Sequence changes in a nanobody designed against a DUF5018 domain-containing protein

The target was a DUF5018 domain-containing protein from Bacteroidota.

Target sequence: MYAYPSSDSNKTDITAFSLLNEKGENVVIESKIDSETGTITVKATPGTSLNRLVPRAAVSEGVVIEPIMGTYTDFSSPVSYTLIAGNRTTKQTWTISVSF

Starting nanobody, numbered sequentially along the chain: EVQLVESGGGLVQAGGSLRLSCAASGFTVSSNDMYWYRQAPGKEREWVAAIFKGGPTYYADSVKGRFTISRDNSKNTVYLQMNSLKPEDTAVYYCNVRIELPGGFLKRYWGQGTQVTVSS

The predicted pose of the binder on its target:
Amino acid sequence: MYAYPSSDSNKTDITAFSLLNEKGENVVIESKIDSETGTITVKATPGTSLNRLVPRAAVSEGVVIEPIMGTYTDFSSPVSYTLIAGNRTTKQTWTISVSF
Amino acid sequence: EVQLVESGGGLVQAGGSLRLSCAASGFTVSSNDMYWYRQAPGKEREWVAAIFKGGPTYYADSVKGRFTISRDNSKNTVYLQMNSLKPEDTAVYYCNVRIELPGGFLKRYWGQGTQVTVSS
């Protein structure tokens, strides 16, 4: 049972994405968000330690993200999230890859 | 209300220079990381330059050494100085910011763009 209110929406978009280091500083030089493939490619500031970053995303209204986004996360390899639309039947897996 | 307005584009001969401006309202440029992107006809939008709060700047390899991003905090404006322009720099140039709005949600804003055309 999801805590976030459900709706008729079938949208599973990410419209903005940020990554912060442990000091709360932005590390995103460039991000490319592709809704058709469900991918985000991030170019990070040189020297960033990728193993403990805090992701945040703007998502379509009503979306629930699994697992919970916003905790310290290891982006040294691609990380996946499932976006579950407001209708709770439409889902899209998003993969975030971070490089320099 | 957040707004970004680009200006300063135009037609220029190869080897020439232009300075683009991005006038911002609804937020403070000095407190945010600001970005320039460009989009040539038939191509995907590509990143050009960034200026982070605190001052660090970053450039795409294709423009490094020719373009300089800067800001004037008193005018709440970001600039892109483009020198040694090439025909492949022809594009619509956009400025961009990603900010956290009141209530804690993230949003990305784009300007309307300004056309740069470099003739050979």
């Amino acid at each position: 049972m999801y805590a976030y209110p459900s709706s008729d929406s079938n949208k599973t978009d990410i419209t903005a994405f940020s990554l912060l280091n442990e000091k709360g500083e932005n590390v995103v030089i460039e991000s490319k968000i592709d809704s058709e493939t469900g991918t985000i490619t991030v170019k990070a500031t040189p020297g960033t330690s990728l193993n403990r970053l805090v992701p945040r995303a703007a998502v379509s209204e009503g979306v629930v993200i699994e697992p919970i986004m916003g905790t310290y996360t290891d982006f040294s390899s691609p990380v996946s999230y499932t976006l579950i639309a407001g209708n709770r039947t439409t889902k899209q897996t998003w993969t975030i890859s971070v490089s320099f | 209300e957040v707004q970004l307005v680009e200006s300063g584009g135009g037609l220029v001969q190869a080897g020439g220079s232009l300075r683009l401006s991005c006038a911002a309202s609804g937020f403070t440029v000095s407190s945010n990381d600001m970005y320039w992107y460009r989009q040539a006809p038939g191509k995907e939008r590509e990143w050009v330059a960034a200026i982070f709060k605190g001052g660090p700047t970053y450039y795409a390899d294709s423009v490094k050494g020719r373009f300089t991003i800067s800001r004037d905090n008193s005018k709440n404006t970001v600039y892109l100085q483009m020198n040694s322009l090439k025909p492949e720099d022809t594009a619509v140039y956009y400025c961009n910011v990603r900010i956290e709005l009141p209530g804690g949600f993230l949003k990305r804003y784009w300007g309307q763009g300004t056309q740069v055309t470099v003739s050979s």

All structures and outcomes described here were computed, not measured, and real binding may differ.

The first mutant, R98K in CDR3, was predicted to bind about as well as the starting design. Arg98 had hydrogen-bonded to the backbone of target Phe17 and to target Asn26, and had lain against target Ser18. The lysine kept only the bond to Phe17, suggesting that the arginine's other contacts added little. The starting sequence remained the working design.

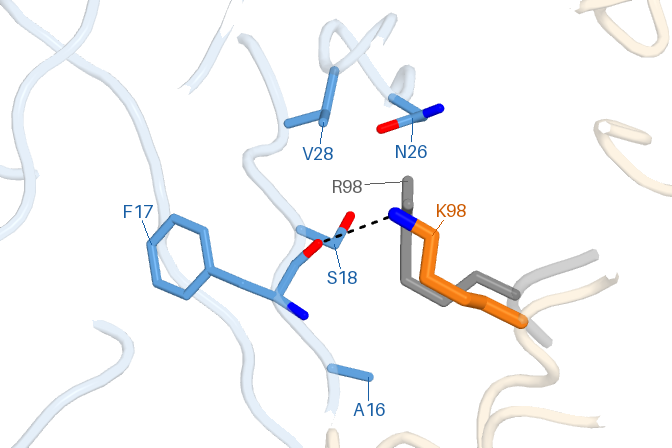
R98K near target Phe17, Ser18 and Asn26, with the old side chain in gray, the new one in orange and target residues in blue. Each close-up shows one of several predicted models, with close polar atoms joined by dashes; the discussion ignores those that don't recur across predictions.

Combining Y35H in CDR1, F52L and Y58R in CDR2, and F105L in CDR3 gave a much poorer predicted binder. Tyr35 had hydrogen-bonded to target Asn26 and the Val28 backbone, and it joined binder Phe52 and Tyr58 around target Ile29. Phe105 had only grazed target Arg56. The mutant could not be placed reliably on the target. Stripping large aromatic rings from around Ile29 may have been responsible, although no change was isolated, and all were discarded.

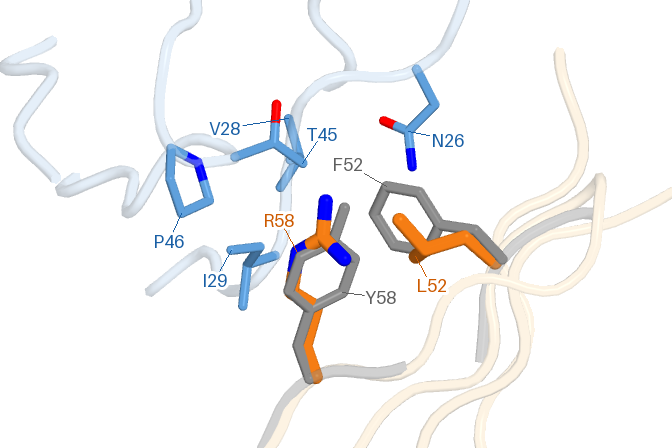
Y58R and F52L overlaid on the earlier design's pose, near target Ile29, Thr45 and Pro46.

The CDR3 changes R98N, E100Q and L101G together were predicted to improve binding. Asn98 gave up the arginine's hydrogen bonds and only brushed target Ala16, Gln100 replaced a salt bridge to target Arg56 with a hydrogen bond, and position 101 made no lasting contact before or after. Elsewhere, binder Phe105 gained target Tyr4 and Val59, while binder Phe52 exchanged target Asn26 for Val27. A shorter side chain at 98 and a flexible glycine at 101 may have let the loop settle into better hydrophobic contact. This mutant became the working design.

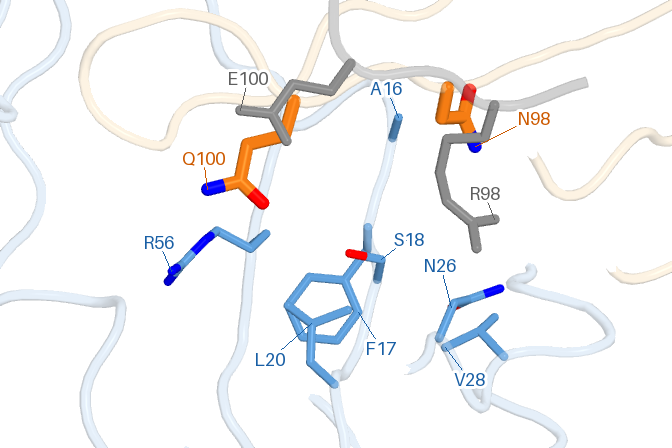
R98N and E100Q, with target Ala16, Phe17, Ser18, Asn26 and Arg56.

A mutant with Y35M in CDR1, Y58R in CDR2 and L106Y in CDR3 was predicted to bind far worse, and had no dependable docking position. Methionine could not reproduce the hydroxyl's hydrogen bonds from Tyr35, and arginine put a charge where Tyr58 had covered target Ile29 and Thr45. Leu106 had nestled among target Ala16, Phe17 and Arg56 to Ala58, with a main-chain hydrogen bond to Ala57, in a space that may be too tight for tyrosine. Any of these could have contributed, and none was kept.

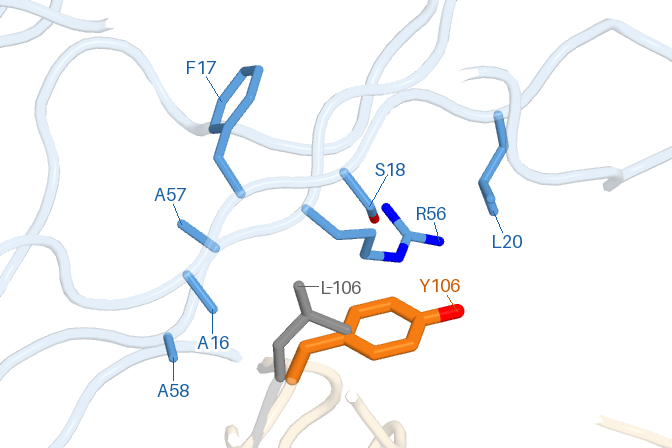
L106Y overlaid on the earlier design's pose, among target Ala16, Phe17 and Arg56 to Ala58.

G103F, in CDR3, produced a better predicted binder. Gly103 had made only glancing contact with target Met1 and Tyr2, whereas the new ring rested against target Tyr4 and Pro5. Binder Phe105 also reached target Ile65, although binder Gln100 lost its packing against target Arg56 and binder Leu106 drew away from target Ala16 and Phe17. The gain probably came from burying nonpolar surface on the target's N-terminal segment, which glycine, lacking a side chain, could hardly do. The change was carried forward.

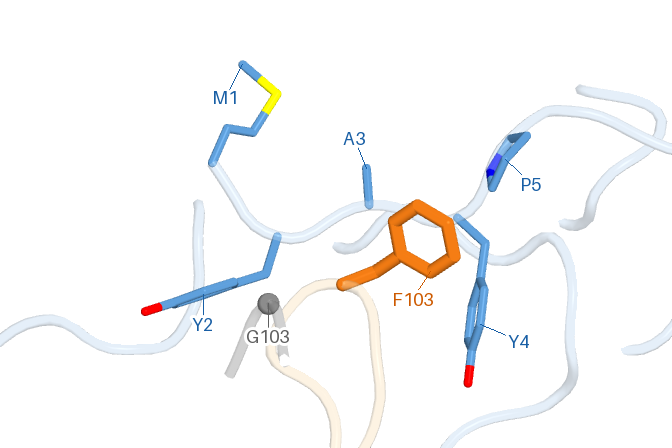
G103F beside target residues Met1 to Pro5.

The CDR3 change L106I was predicted to impair binding. Isoleucine retained the contacts with target Arg56 to Ala58 and added Ala16 and Phe17, but the main-chain hydrogen bond to Ala57 disappeared. Binder Phe103 also came off target Tyr4 and Pro5, and binder Phe52 off target Val27. With these neighbouring residues, branching close to the backbone may have nudged the loop out of position. The working design kept Leu106.

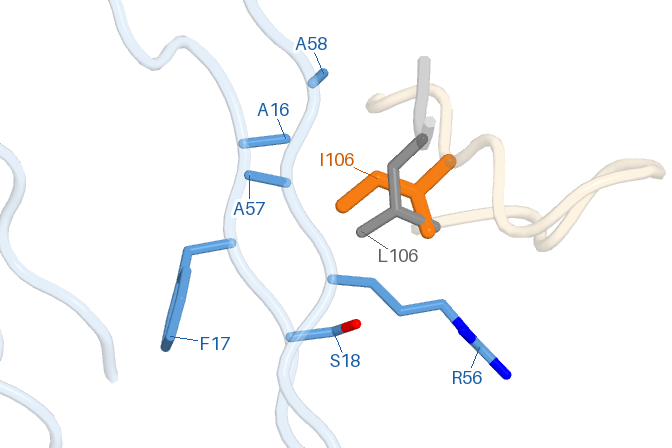
L106I between target Ala16 to Ser18 and Arg56 to Ala58.

With F105P, also in CDR3, the nanobody was a far poorer predicted binder. Phe105 had by now been lodged among target Tyr2, Ala3, Tyr4, Val59 and Ile65, whereas proline made no persistent contact. The nanobody shifted on the target, and its Phe103 left target Tyr4 and Pro5. The aromatic ring thus appeared to anchor the loop in a hydrophobic patch, though proline's backbone constraint may have added to the loss. The change was dropped.

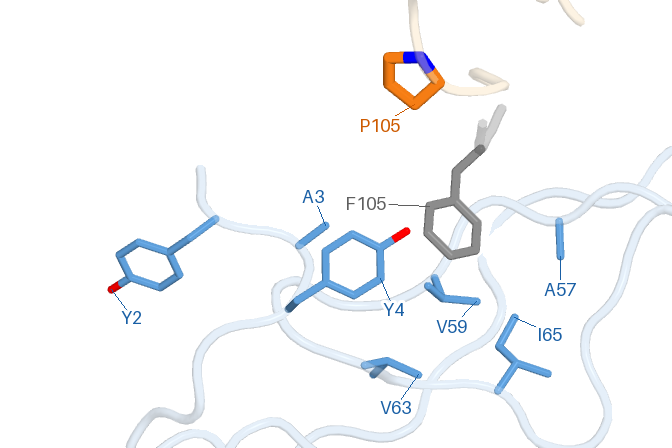
F105P, with target Tyr2, Ala3, Tyr4, Val59 and Ile65.

R108D, a charge reversal in CDR3, left predicted binding essentially unchanged. Arg108 had hydrogen-bonded to the backbone of target Thr15 and touched Ala16. Aspartate also hydrogen-bonded to Thr15 and lay against both residues, so the sign of the charge seemed to matter little here. The working design stayed as it was.

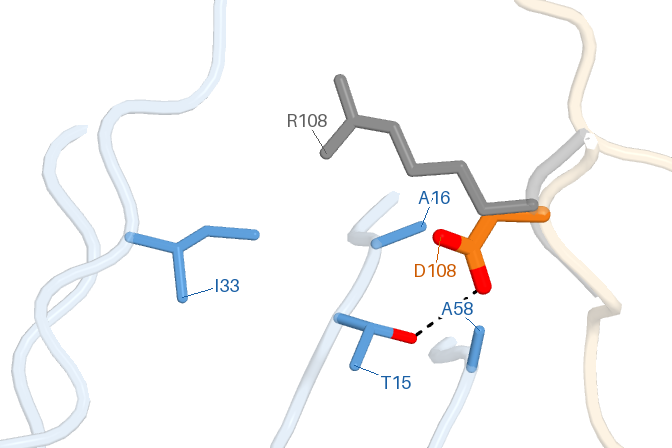
R108D next to target Thr15 and Ala16.

D33V in CDR1, F52Y in CDR2, and L106K and R108Q in CDR3 were together predicted to impair binding severely. No trustworthy complex emerged. Valine removed the group with which Asp33 had hydrogen-bonded to target Asn26, and tyrosine added a hydroxyl where Phe52 had met target Val27, Ile29 and Thr45. Lysine brought a positive charge into the largely nonpolar site beside target Arg56, while glutamine shortened the side chain facing target Thr15. Burying the lysine was a plausible cause, but was not tested alone. The mutant was set aside.

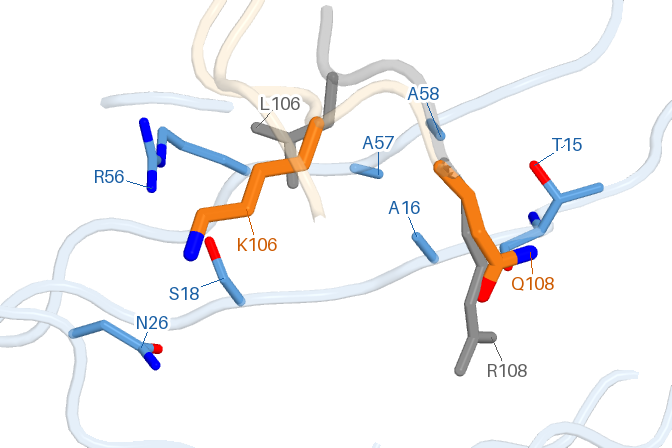
L106K and R108Q overlaid on the earlier design's pose, near target Thr15, Ala16 and Arg56 to Ala58.

The mutant carrying Q100E, F105P and L106I, all in CDR3, was predicted to bind much worse. Glu100 restored the salt bridge to target Arg56, but Pro105 touched only target Ala58, and Ile106 lacked the main-chain bond to target Ala57. The binding position moved and binder Phe103 lost target Tyr4 and Pro5, much as with F105P alone. The salt bridge apparently could not make up for the missing ring, and these changes were not adopted.

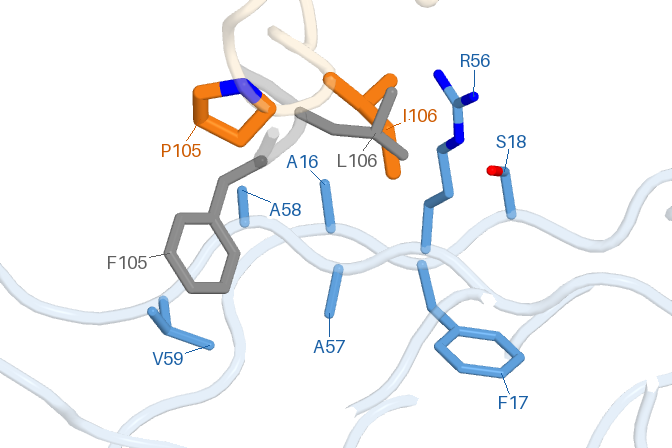
L106I and F105P, with target Ala16 to Ser18 and Arg56 to Val59.

D33N in CDR1, combined with Q100E, L106I and R108P in CDR3, yielded a better predicted binder. Asn33 hydrogen-bonded to the backbone of target Asn26, and Glu100 formed the salt bridge with target Arg56. Pro108 traded the bond to target Thr15 for nonpolar contact with Ala16 and Ala58. This time Ile106 reached target Ala16 and Phe17 while preserving the main-chain bond to Ala57. Binder Phe52, Phe103 and Phe105 gained target Val28, Tyr2 and Met1, respectively, while contacts with target Pro5 and Ile65 and the bond from binder Tyr35 to target Asn26 were lost. Proline may have held the loop in a shape that suited isoleucine, but no single change could be credited. All four entered the working design.

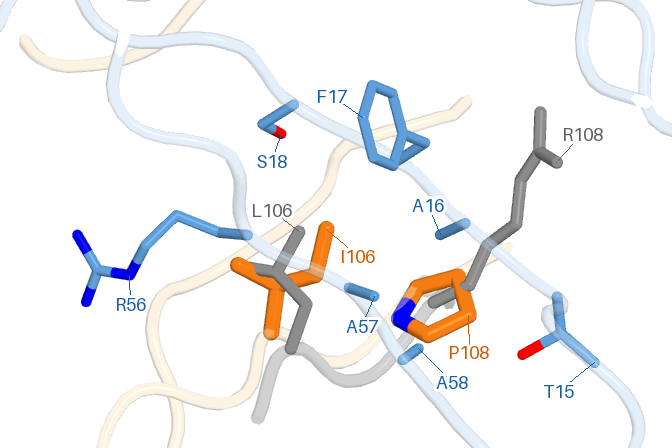
L106I and R108P, with target Thr15 to Ser18 and Arg56 to Ala58.

N33G and Y35M in CDR1, with G104P in CDR3, were predicted to impair binding. Gly33 lost the hydrogen bond to target Asn26. Met35 only skimmed target Val28 and Ile29, where tyrosine had supplied a hydrogen bond and close packing. Pro104 exchanged the glycine's backbone bond to target Arg56 for one to Ala57 and touched Met69, while binder Phe103 moved from target Tyr2 to Arg56 and Gly70. The new CDR3 contacts seemingly did not offset these losses, and the working design was retained.

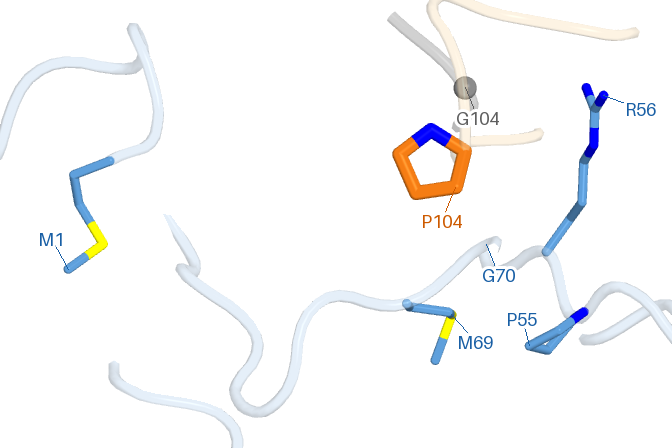
G104P, with target Pro55, Arg56, Met69 and Gly70.

Y58S in CDR2, together with E100D and I106L in CDR3, made a much poorer predicted binder, for which no reliable arrangement on the target was found. Serine removed the ring that had covered target Ile29 and Thr45, and aspartate shortened the side chain reaching for target Arg56. Leucine had been accommodated at 106 in earlier designs, so the other two changes were the likelier causes. None was carried forward.

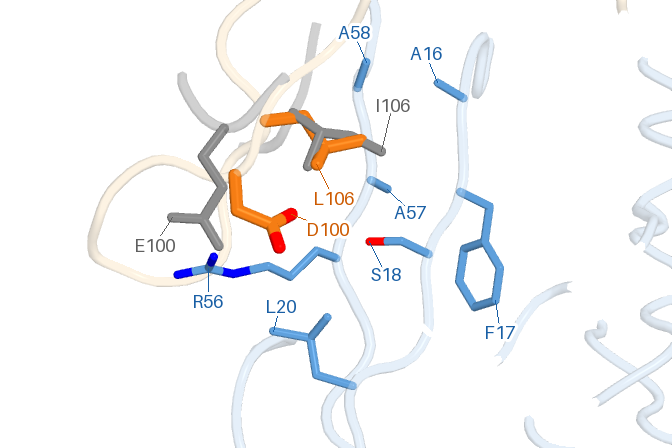
I106L and E100D, with target Ala16, Phe17 and Arg56 to Ala58.

A mutant combining F52Y in CDR2 with N98I, F105W and I106Y in CDR3 was predicted to bind far worse. It too could not be docked with confidence. Asn98 had been marginal to the interface, but the other changes enlarged closely fitted side chains: Phe52 against target Val27 to Ile29 and Thr45, Phe105 against target Met1, Tyr4 and Val59, and Ile106 between the target strands bearing Phe17 and Ala57. Crowding was a possible explanation, and the mutant was discarded.

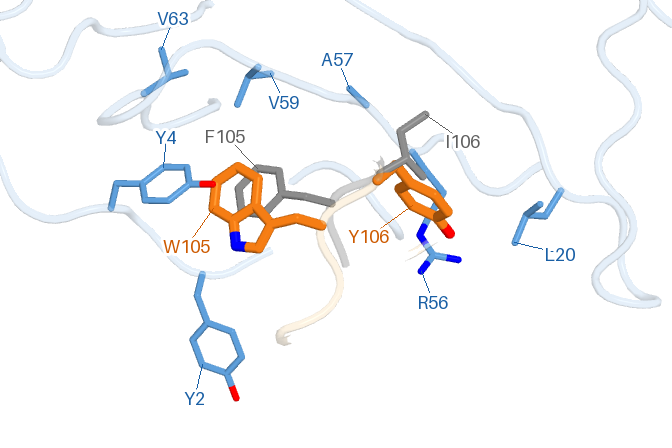
I106Y and F105W overlaid on the earlier design's pose, near target Tyr2, Tyr4, Arg56, Ala57 and Val59.

F103L in CDR3 made no appreciable difference to predicted binding. Leucine lay against target Tyr2, as phenylalanine had, and added a main-chain hydrogen bond to it. This suggested that a sizeable hydrophobic side chain sufficed and need not be aromatic. The working design kept Phe103.

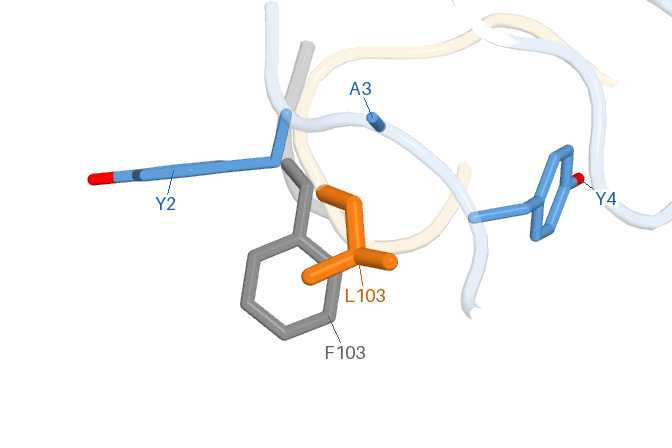
F103L beside target Tyr2, Ala3 and Tyr4.

The CDR3 change P108F was predicted to impair binding greatly. Phenylalanine kept the proline's contacts with target Ala16 and Ala58 and added Phe17 and Ala57. However, binder Tyr35 lost target Ile29, binder Phe103 lost target Tyr2, and binder Phe105 lost target Met1. Since arginine and aspartate had been tolerated here earlier, the broad ring may have wedged against the target and loosened the interface elsewhere. Pro108 was retained.

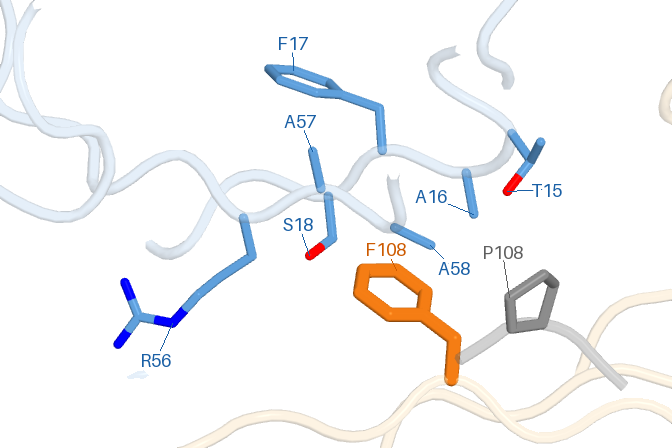
P108F, with target Ala16, Phe17, Ala57 and Ala58.

The best design overall carried D33N, R98N, L101G, G103F, L106I and R108P, with its original Glu100 restored. It was a far better predicted binder than the starting nanobody, and its interface was modelled with confidence.

Final sequence: EVQLVESGGGLVQAGGSLRLSCAASGFTVSSNNMYWYRQAPGKEREWVAAIFKGGPTYYADSVKGRFTISRDNSKNTVYLQMNSLKPEDTAVYYCNVNIEGPFGFIKPYWGQGTQVTVSS

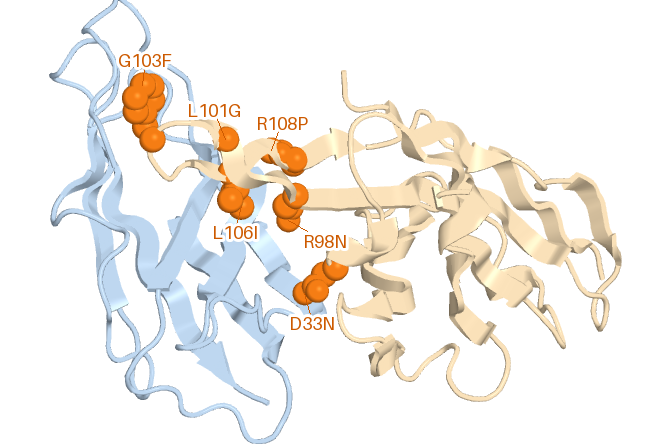
The final complex, with the target in pale blue, the nanobody in pale orange and side chains differing from the start as orange spheres.

The predictions favored a binder that gripped two mostly nonpolar regions of this target. Around target Val27 to Glu30 and Thr45, they favored the aromatic set of binder Tyr35, framework Trp47, Phe52 and Tyr58, with a hydrogen-bonding residue at binder position 33 facing target Asn26. Mutants altering Tyr35, Phe52 or Tyr58 always fared worse, though each also carried other changes, and Trp47 was never varied.

In CDR3, the predictions favored phenylalanine at 105 against the target's N-terminal segment and Val59, and phenylalanine or leucine at 103. Position 106 suited leucine or, in the right context, isoleucine, with its main chain bonded to target Ala57. Glutamate or glutamine at 100 and glycine at 104 engaged target Arg56, and proline at 108 fitted over target Ala16 and Ala58. A positive charge was dispensable at binder positions 98 and 108. The clearest choices to avoid were proline at 105 and phenylalanine at 108, with less direct evidence against tyrosine or lysine at 106. Extra contacts at one position were not predicted to help when they came at the cost of the Ala57 bond or the hold on the target's N-terminal segment.